# Design review: a nanobody against a Nitrosococcus XRE-family regulator

The target was an XRE-family transcriptional regulator from Nitrosococcus.

Target sequence, possibly a single domain: MSVGKNIKGLRIAAGLTQTQLAKEARINQSGLSKIEREENESITLPTLRKIAKALDCSVVALLEDKDKGKKLRELT

Starting nanobody, numbered sequentially along the chain: QLQLVESGGGLVQAGGSMRLSCAASGTIFFFTMGWHRQAPGKQRELVAKIVVRRTDYDDSVKGRFTISRDNTKNTVYLQMNSLKVEDTAVYYCAAQGVHDPDTVYWGQGTQVTVSS

Predicted starting complex, target first:
């Protein structure tokens, strides 16, 4: 799971629009949109820290590739 | 699969306080965590939920109950203050994945009984 997908998943679960999360993280909404679409390969560590703080998690947690167990999916 | 185990329930006098804990078998970072309750003869109802820094409470518990979490211990808490007889119920911990919202994991429940 990419950092952009992790950010988007948490934002949606929290009921936040991109504008609301960007405001809380004190970053530009257009920058957040690019991050979530994985179009910003130059994201800075300070920006990641602001997003992580707004989402109440560590930067490391946002960067982790999660392998979720899939109890609803079975092999075919 | 995420397993949830509630603890901390029991008997308490009206006006008292009690803290429930819900220990998860894995990371809770990417889950909406919640407490639900079911009183005798009633449907299970949401009491409180937390995701990110957002909390929501049922109106009947606002100002008395506080949901919190410790992501390093994979544990969610419900602090219950100023307890009333109508708070008597089985309390269930629930986890809904932010990336898999159709799946909800439930604990077995813990009984809270408030006596007058």
């Amino acid at each position: 799971m990419s950092v952009g997908k992790n950010i988007k998943g948490l934002r949606i679960a929290a009921g936040l629009t991109q504008t609301q999360l960007a405001k809380e993280a004190r970053i530009n909404q257009s920058g957040l949109s690019k991050i979530e679409r994985e179009e910003n390969e130059s994201i800075t560590l300070p920006t990641l820290r602001k997003i992580a703080k707004a989402l109440d998690c560590s930067v490391v947690a946002l960067l982790e590739d999660k392998d979720k167990g899939k109890k609803l999916r079975e092999l075919t | 699969q995420l397993q949830l185990v509630e603890s901390g329930g029991g008997l308490v006098q009206a006006g008292g306080s009690m803290r429930l804990s819900c220990a998860a078998s894995g990371t809770i970072f990417f889950f909406t965590m919640g407490w639900h309750r079911q009183a005798p003869g009633k449907q299970r109802e949401l009491v409180a939920k937390i995701v990110v820094r957002r909390t929501d409470y049922d109106d009947s518990v606002k100002g008395r109950f506080t949901i919190s979490r410790d992501n390093t211990k994979n544990t969610v808490y419900l602090q219950m203050n100023s307890l009333k007889v109508e708070d008597t119920a089985v309390y269930y911990c629930a986890a809904q994945g932010v990336h898999d919202p159709d799946t909800v994991y439930w604990g077995q429940g813990t009984q809270v009984t408030v006596s007058s």

All structures and outcomes here were computed, and none was checked by experiment.

## Step 1: p.Phe30Ile and p.Val52His

In the starting binder, Phe30 in CDR1 lay against target Asn6, Leu10 and Lys66, and Val52 in CDR2 against target Leu10, Ala14 and Leu55. Applying p.Phe30Ile and p.Val52His yielded a binder predicted to be looser. No reliable pose emerged, though histidine may have been too large or polar for that hydrophobic patch. The starting design remained the incumbent.

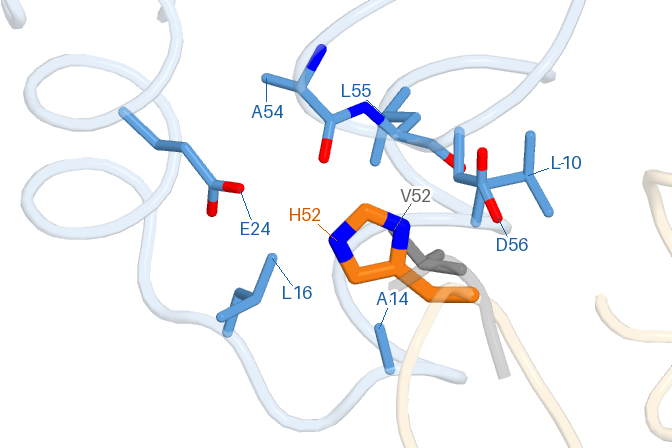
Binder p.Val52His near target Leu10, Ala14 and Leu55, with the old side chain gray, the new one orange and target residues blue. Throughout, dashed lines are the polar contacts of just the one model drawn; the text goes by what most predictions agree on, which may be fewer bonds.

## Step 2: p.Phe30Ala and p.Arg53Gly

Binder Arg53 in CDR2 hydrogen-bonded to the target's Lys53 backbone and touched its Asp56. Combining p.Arg53Gly with p.Phe30Ala rendered the binder less potent in predicted binding. Its placement was uncertain, but both mutations removed contacting side chains, a plausible cost. The incumbent stayed.

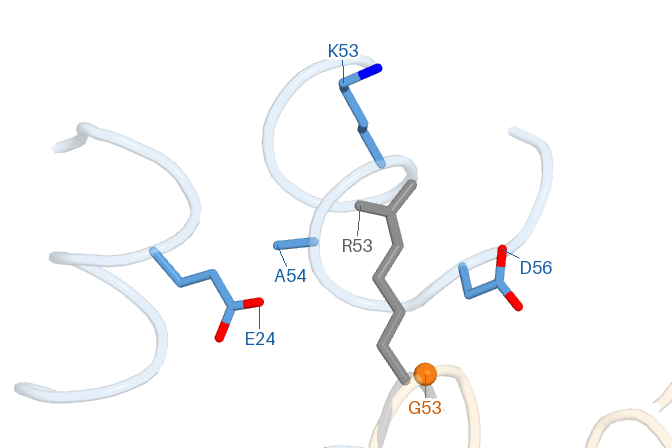
Binder p.Arg53Gly, overlaid on the earlier pose, near target Lys53 and Asp56.

## Step 3: p.Val98Glu and p.Thr103Ile

In the binder's CDR3, Val98 rested on target Gly9, Leu10 and Ala13, while Thr103 had no lasting contact. The variant with p.Val98Glu and p.Thr103Ile was expected to be less able to bind, and was dropped. It gave no trustworthy pose, although a carboxylate would probably suit that nonpolar surface poorly.

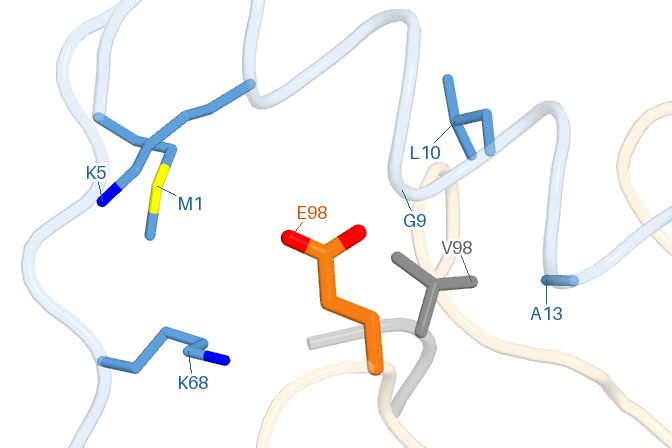
Binder p.Val98Glu, overlaid on the earlier pose, near target Gly9, Leu10 and Ala13.

## Step 4: p.Phe30Leu and p.Val52Ala

The mutations p.Phe30Leu and p.Val52Ala reduced the size of two binder side chains that touched target Leu10. The computed verdict was improved binding, and this variant became the incumbent.

Binder Leu30 kept target Asn6 and Leu10 but not Lys66, while binder Ala52 touched only target Leu55. Elsewhere, binder Thr27 gained a hydrogen bond to target Glu64, and binder His99 reached target Lys5. Smaller nonpolar side chains may have let the loops settle more comfortably, though neither mutation was tested alone.

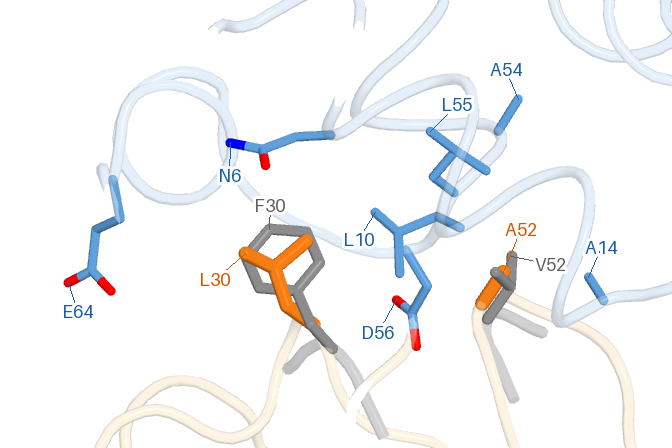
Binder p.Phe30Leu and p.Val52Ala with target Asn6, Leu10 and Leu55.

## Step 5: p.Ala52Tyr and p.Arg54Leu

Binder Ala52 sat on target Leu55, and binder Arg54, also in CDR2, touched target Ala14 and hydrogen-bonded to its backbone. With p.Ala52Tyr and p.Arg54Leu, predicted binding strength shrank sharply, so the incumbent held. The pose was unresolved, but tyrosine may have crowded the site, and a leucine side chain cannot donate a hydrogen bond.

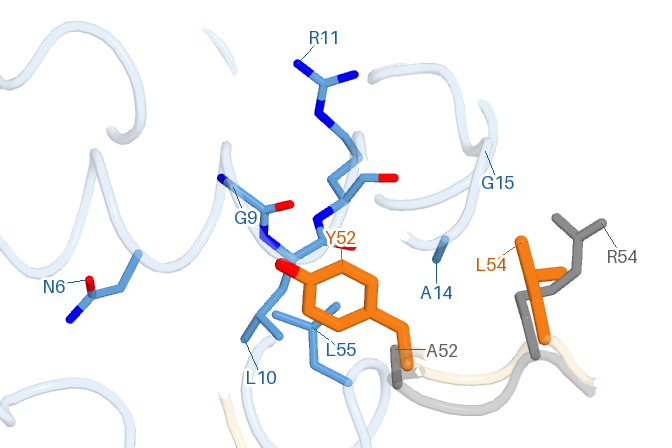
Binder p.Ala52Tyr and p.Arg54Leu, overlaid on the earlier pose, near target Leu10, Ala14 and Leu55.

## Step 6: p.Ala52Tyr and p.Arg54Gln

The same binder positions, facing target Leu55 and Ala14, received p.Ala52Tyr and p.Arg54Gln. Once these were introduced, the predicted verdict was severe impairment, and neither was kept. No dependable pose was found. A polar residue at 54 also failing cast suspicion on the shared tyrosine, although both variants had lost the arginine too.

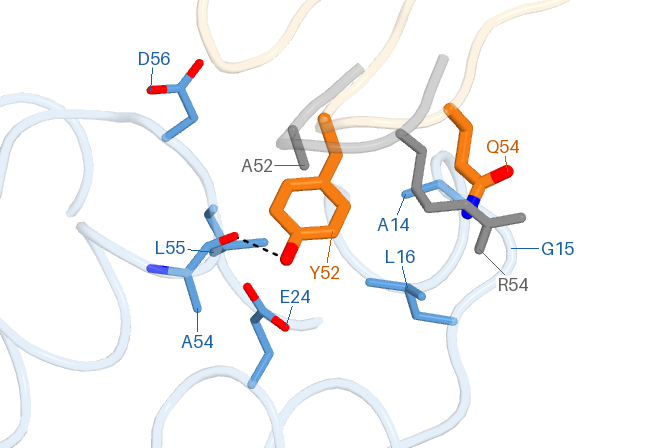
Binder p.Ala52Tyr and p.Arg54Gln with target Ala14, Leu16 and Leu55.

## Step 7: p.Phe29Met and p.Ala52Asn

Binder Phe29 in CDR1 leaned on target Ala61, as binder Ala52 did on target Leu55. Applied to the incumbent, p.Phe29Met and p.Ala52Asn yielded a looser binder in the prediction and were set aside. The new contacts could not be established, but asparagine's amide may have been a poor partner for a leucine.

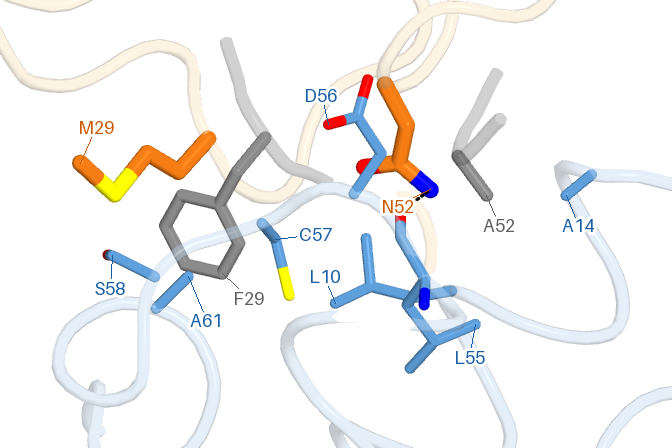
Binder p.Phe29Met and p.Ala52Asn with target Leu55 and Ala61.

## Step 8: p.Arg53Trp and p.Val98Leu

The incumbent's Arg53 bonded to the target's Lys53 backbone and touched its Ala54 and Asp56, while binder Val98 covered target Gly9, Leu10 and Ala13. Together, p.Arg53Trp and p.Val98Leu rendered modelled binding far less potent, leaving the incumbent in place. Added bulk at either site could have been responsible, but there was no credible pose to show it.

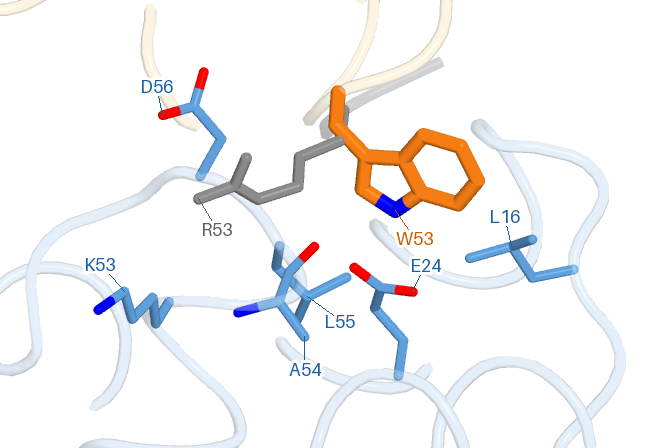
Binder p.Arg53Trp near target Lys53, Ala54 and Asp56.

## Step 9: p.Leu30Phe and p.Val51Thr

Binder Leu30 met target Asn6 and Leu10, and binder Val51 in CDR2 met target Ala13 and Ala14. The pair p.Leu30Phe and p.Val51Thr was predicted to leave the binder much less able to bind, and was discarded. The variant could not be placed reliably. It undid part of step 4, and threonine possibly set a hydroxyl against the alanine methyl groups.

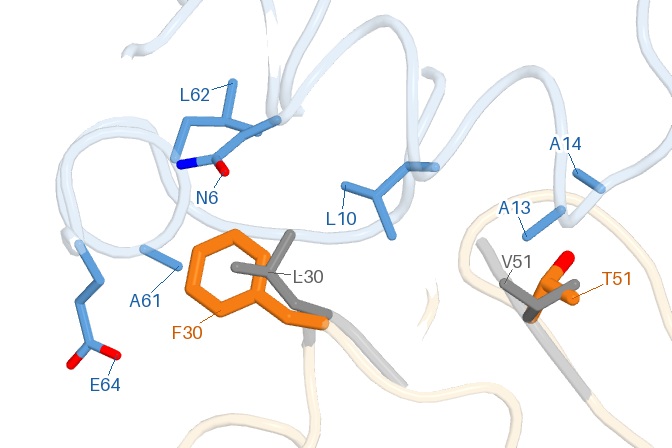
Binder p.Leu30Phe and p.Val51Thr, overlaid on the earlier pose, near target Leu10, Ala13 and Ala14.

## Step 10: p.Leu30Arg and p.His99Tyr

Binder His99 in CDR3 touched target Met1 and Lys5 and hydrogen-bonded to target Asn6, which binder Leu30 also contacted. The computed verdict on p.Leu30Arg with p.His99Tyr was greatly reduced binding, and the incumbent stood. With the geometry uncertain, either a charge beside target Leu10 or the loss of histidine's hydrogen bond might have been the cause.

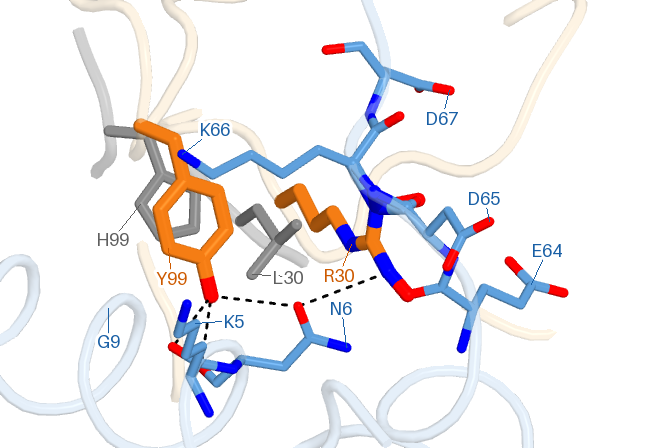
Binder p.His99Tyr and p.Leu30Arg with target Lys5, Asn6 and Glu64.

## Step 11: p.Phe29Asp and p.Arg53Asn

Binder Phe29 touched only target Ala61, while binder Arg53 engaged target Lys53, Ala54 and Asp56. For the variant with p.Phe29Asp and p.Arg53Asn, predicted binding strength grew substantially, making it the incumbent.

Binder Asp29 kept target Ala61, added Cys57 and hydrogen-bonded to the Ser58 backbone. Binder Asn53 bonded to the backbone of target Ala54. Binder Arg54 traded its backbone bond with target Ala14 for contact with target Leu16 and a salt bridge to Glu24, while binder Thr27 lost its bond to target Glu64. Short polar side chains seemed to suit this exposed backbone, though the salt bridge may also have contributed and neither mutation could be credited separately.

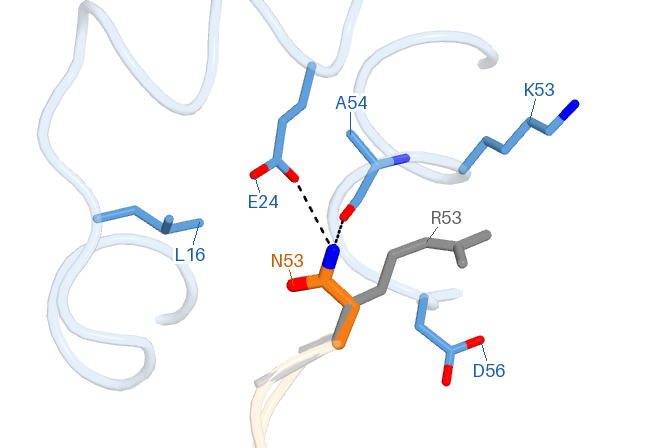
Binder p.Arg53Asn near target Lys53, Ala54 and Asp56.

## Step 12: p.Arg54Tyr and p.Val98Tyr

Binder Arg54 now lay along target Ala14 and Leu16 and paired with Glu24, and binder Val98 still covered target Gly9, Leu10 and Ala13. With p.Arg54Tyr and p.Val98Tyr introduced, the forecast for binding was major impairment, and the incumbent was retained.

Binder Tyr54 preserved the packing but not the salt bridge. Binder Tyr98 kept target Gly9 and both touched and hydrogen-bonded to Asn6, but left Leu10 and Ala13. Binder His99 moved from target Met1 and Lys5 to Lys66, and binder Asn53 picked up target Asp56. These additions apparently did not repay the lost charge pair and hydrophobic contacts.

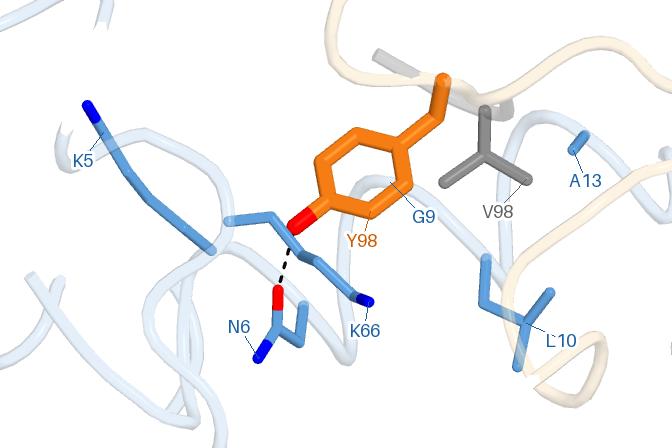
Binder p.Val98Tyr near target Asn6, Gly9, Leu10 and Ala13.

## Step 13: p.Asp29Ile and p.Leu30His

Binder Asp29 engaged target Cys57, Ser58 and Ala61, next to binder Leu30 on target Asn6 and Leu10. Applying p.Asp29Ile and p.Leu30His yielded what was modelled as a far looser binder, which was not carried forward. It had no convincing pose. Isoleucine's side chain cannot accept a hydrogen bond, and histidine may have matched target Leu10 poorly.

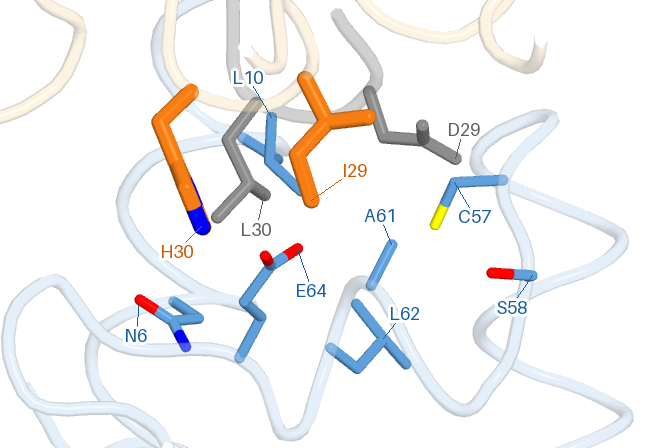
Binder p.Asp29Ile and p.Leu30His with target Leu10, Ser58 and Ala61.

## Step 14: p.Ala52Tyr and p.Val98Ile

The mutations p.Ala52Tyr and p.Val98Ile altered the binder residues resting on target Leu55 and on target Gly9, Leu10 and Ala13. They rendered the binder much less potent in predicted binding, and the incumbent stayed. Contacts could not be assigned. Tyrosine at 52 was again the likelier cause, though isoleucine's extra carbon could not be cleared.

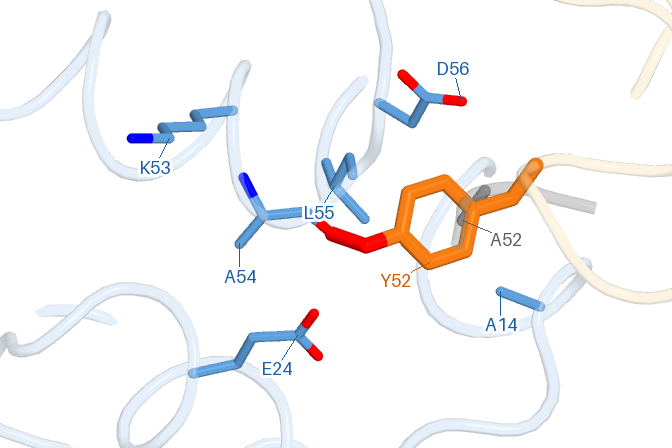
Binder p.Ala52Tyr near target Ala14, Ala54 and Leu55.

## Step 15: p.Val51Ile and p.Asn53His

Binder Val51 touched target Ala13 and Ala14, and binder Asn53 bonded to the target's Ala54 backbone. The variant with p.Val51Ile and p.Asn53His was expected to be better able to bind, and took over as incumbent.

Binder Ile51 kept both alanines and extended to target Leu10. Binder His53 bonded to the target's Lys53 backbone and lay against its Asp56, and binder Asp29 added a hydrogen bond to the side chain of target Ser58. In exchange, binder Arg54 left target Ala14, and binder Arg69 lost its salt bridge and backbone bond with target Asp56. Fuller hydrophobic packing and the new polar contacts together probably outweighed those losses.

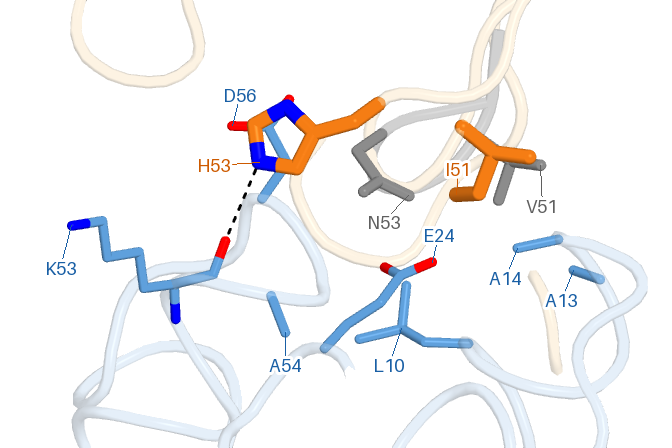
Binder p.Val51Ile and p.Asn53His with target Leu10, Ala13, Lys53 and Asp56.

## Step 16: p.Asp29Glu and p.His53Phe

Binder Asp29 and His53, hydrogen-bonded to target Ser58 and Lys53 respectively, underwent p.Asp29Glu and p.His53Phe. The predicted verdict was reduced binding, so the incumbent held.

Binder Glu29 kept target Ser58 and Ala61 but lost Cys57. Binder Phe53 touched target Ala54 and Asp56 without a hydrogen bond. Binder Arg54 returned to target Ala14 and its backbone, giving up the Glu24 salt bridge, and binder Arg69 regained the target's Asp56 backbone. The polar interactions lost at binder positions 53 and 54 may have mattered, as may glutamate's extra length.

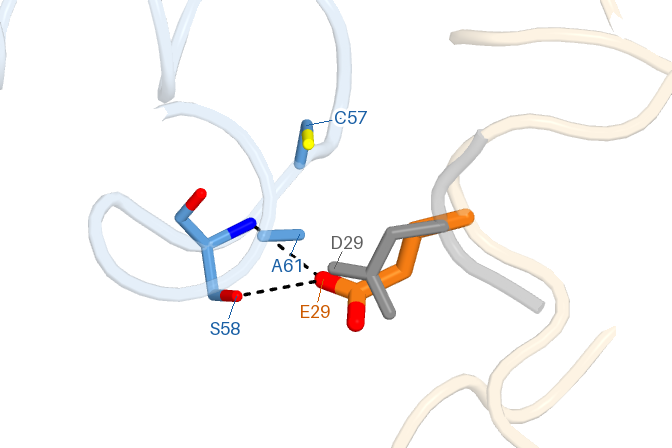
Binder p.Asp29Glu near target Cys57, Ser58 and Ala61.

## Step 17: p.Asp29Phe and p.His53Gly

The same binder residues, partners of target Ser58 and Lys53, were changed by p.Asp29Phe and p.His53Gly. Computed binding strength shrank greatly, and the pair was rejected.

Binder Phe29 touched only target Ala61, and binder Gly53 merely grazed target Leu55 and Asp56. Binder Ile51 lost target Leu10, and the binder's framework Asn71 lost its bond to the target's Asp56 backbone. Binder Arg54 gained a bond to the target's Ala54 backbone, seemingly too little to offset the polar anchors removed from both loops.

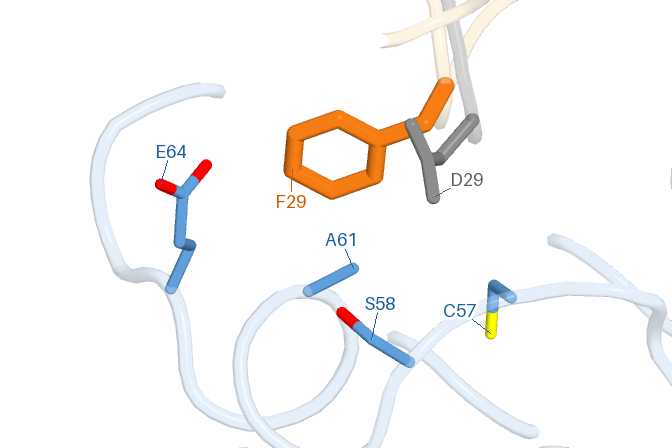
Binder p.Asp29Phe near target Cys57, Ser58 and Ala61.

## Step 18: p.Ile51Val and p.Ala52Tyr

Binder Ile51 spanned target Leu10, Ala13 and Ala14, beside binder Ala52 on target Leu55. When p.Ile51Val and p.Ala52Tyr were introduced, the modelled verdict was heavy impairment, and the incumbent remained. As with every Tyr52 variant, no reliable pose emerged, suggesting too little room for the ring, although that mutation was never tried alone.

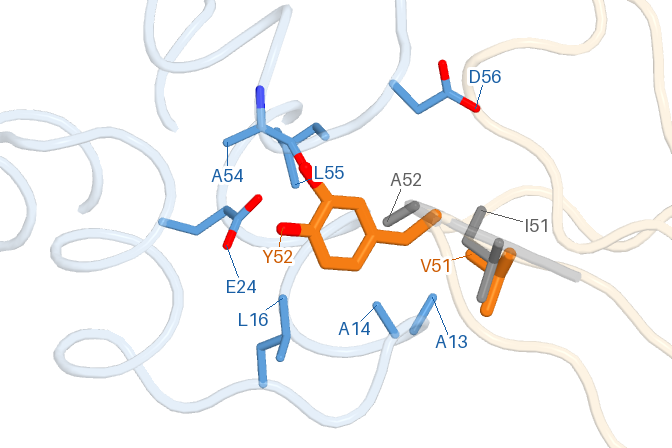
Binder p.Ala52Tyr and p.Ile51Val with target Ala13, Ala14 and Leu55.

## The resulting design

The best design came from step 15. It carried p.Phe29Asp, p.Phe30Leu, p.Val51Ile, p.Val52Ala and p.Arg53His relative to the start, and was predicted to bind far better, with a confidently modelled interface.

Final sequence: QLQLVESGGGLVQAGGSMRLSCAASGTIDLFTMGWHRQAPGKQRELVAKIIAHRTDYDDSVKGRFTISRDNTKNTVYLQMNSLKVEDTAVYYCAAQGVHDPDTVYWGQGTQVTVSS

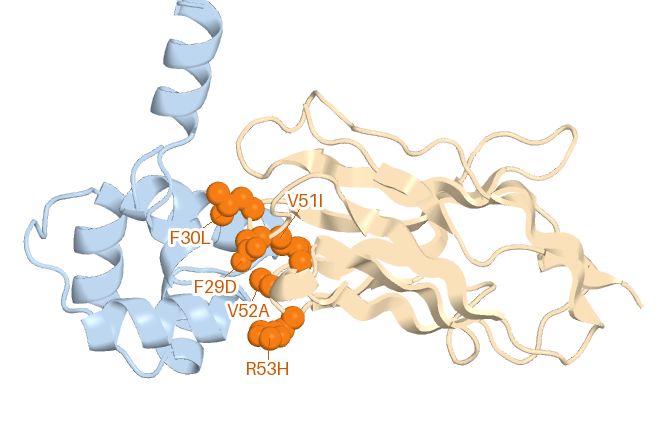
The final complex, with the target pale blue, the binder pale orange and side chains that differ from the start as orange spheres.

## What the predictions favored

Because mutations came in pairs, preferences at single positions were inferred. Against the target's hydrophobic patch around Leu10, Ala13, Ala14 and Leu55, the predictions favored closely sized aliphatic side chains: binder Leu30, Ile51, Ala52 and Val98.

Around that patch they favored polar partners: a short carboxylate at binder position 29 for target Ser58, a hydrogen-bond donor such as histidine or asparagine at 53 for the target's Lys53 or Ala54 backbone, and arginine at 54 for target Glu24. Binder His99 on target Met1, Lys5 and Asn6, and binder Asn71 on the target's Asp56 backbone, completed the interface.

On the binder, the predictions argued against bulky or polar residues at 52, aromatic or charged ones at 30, a hydroxyl at 51, giving up hydrogen bonding at 29 and 53, and every replacement tried for Arg54 or Val98.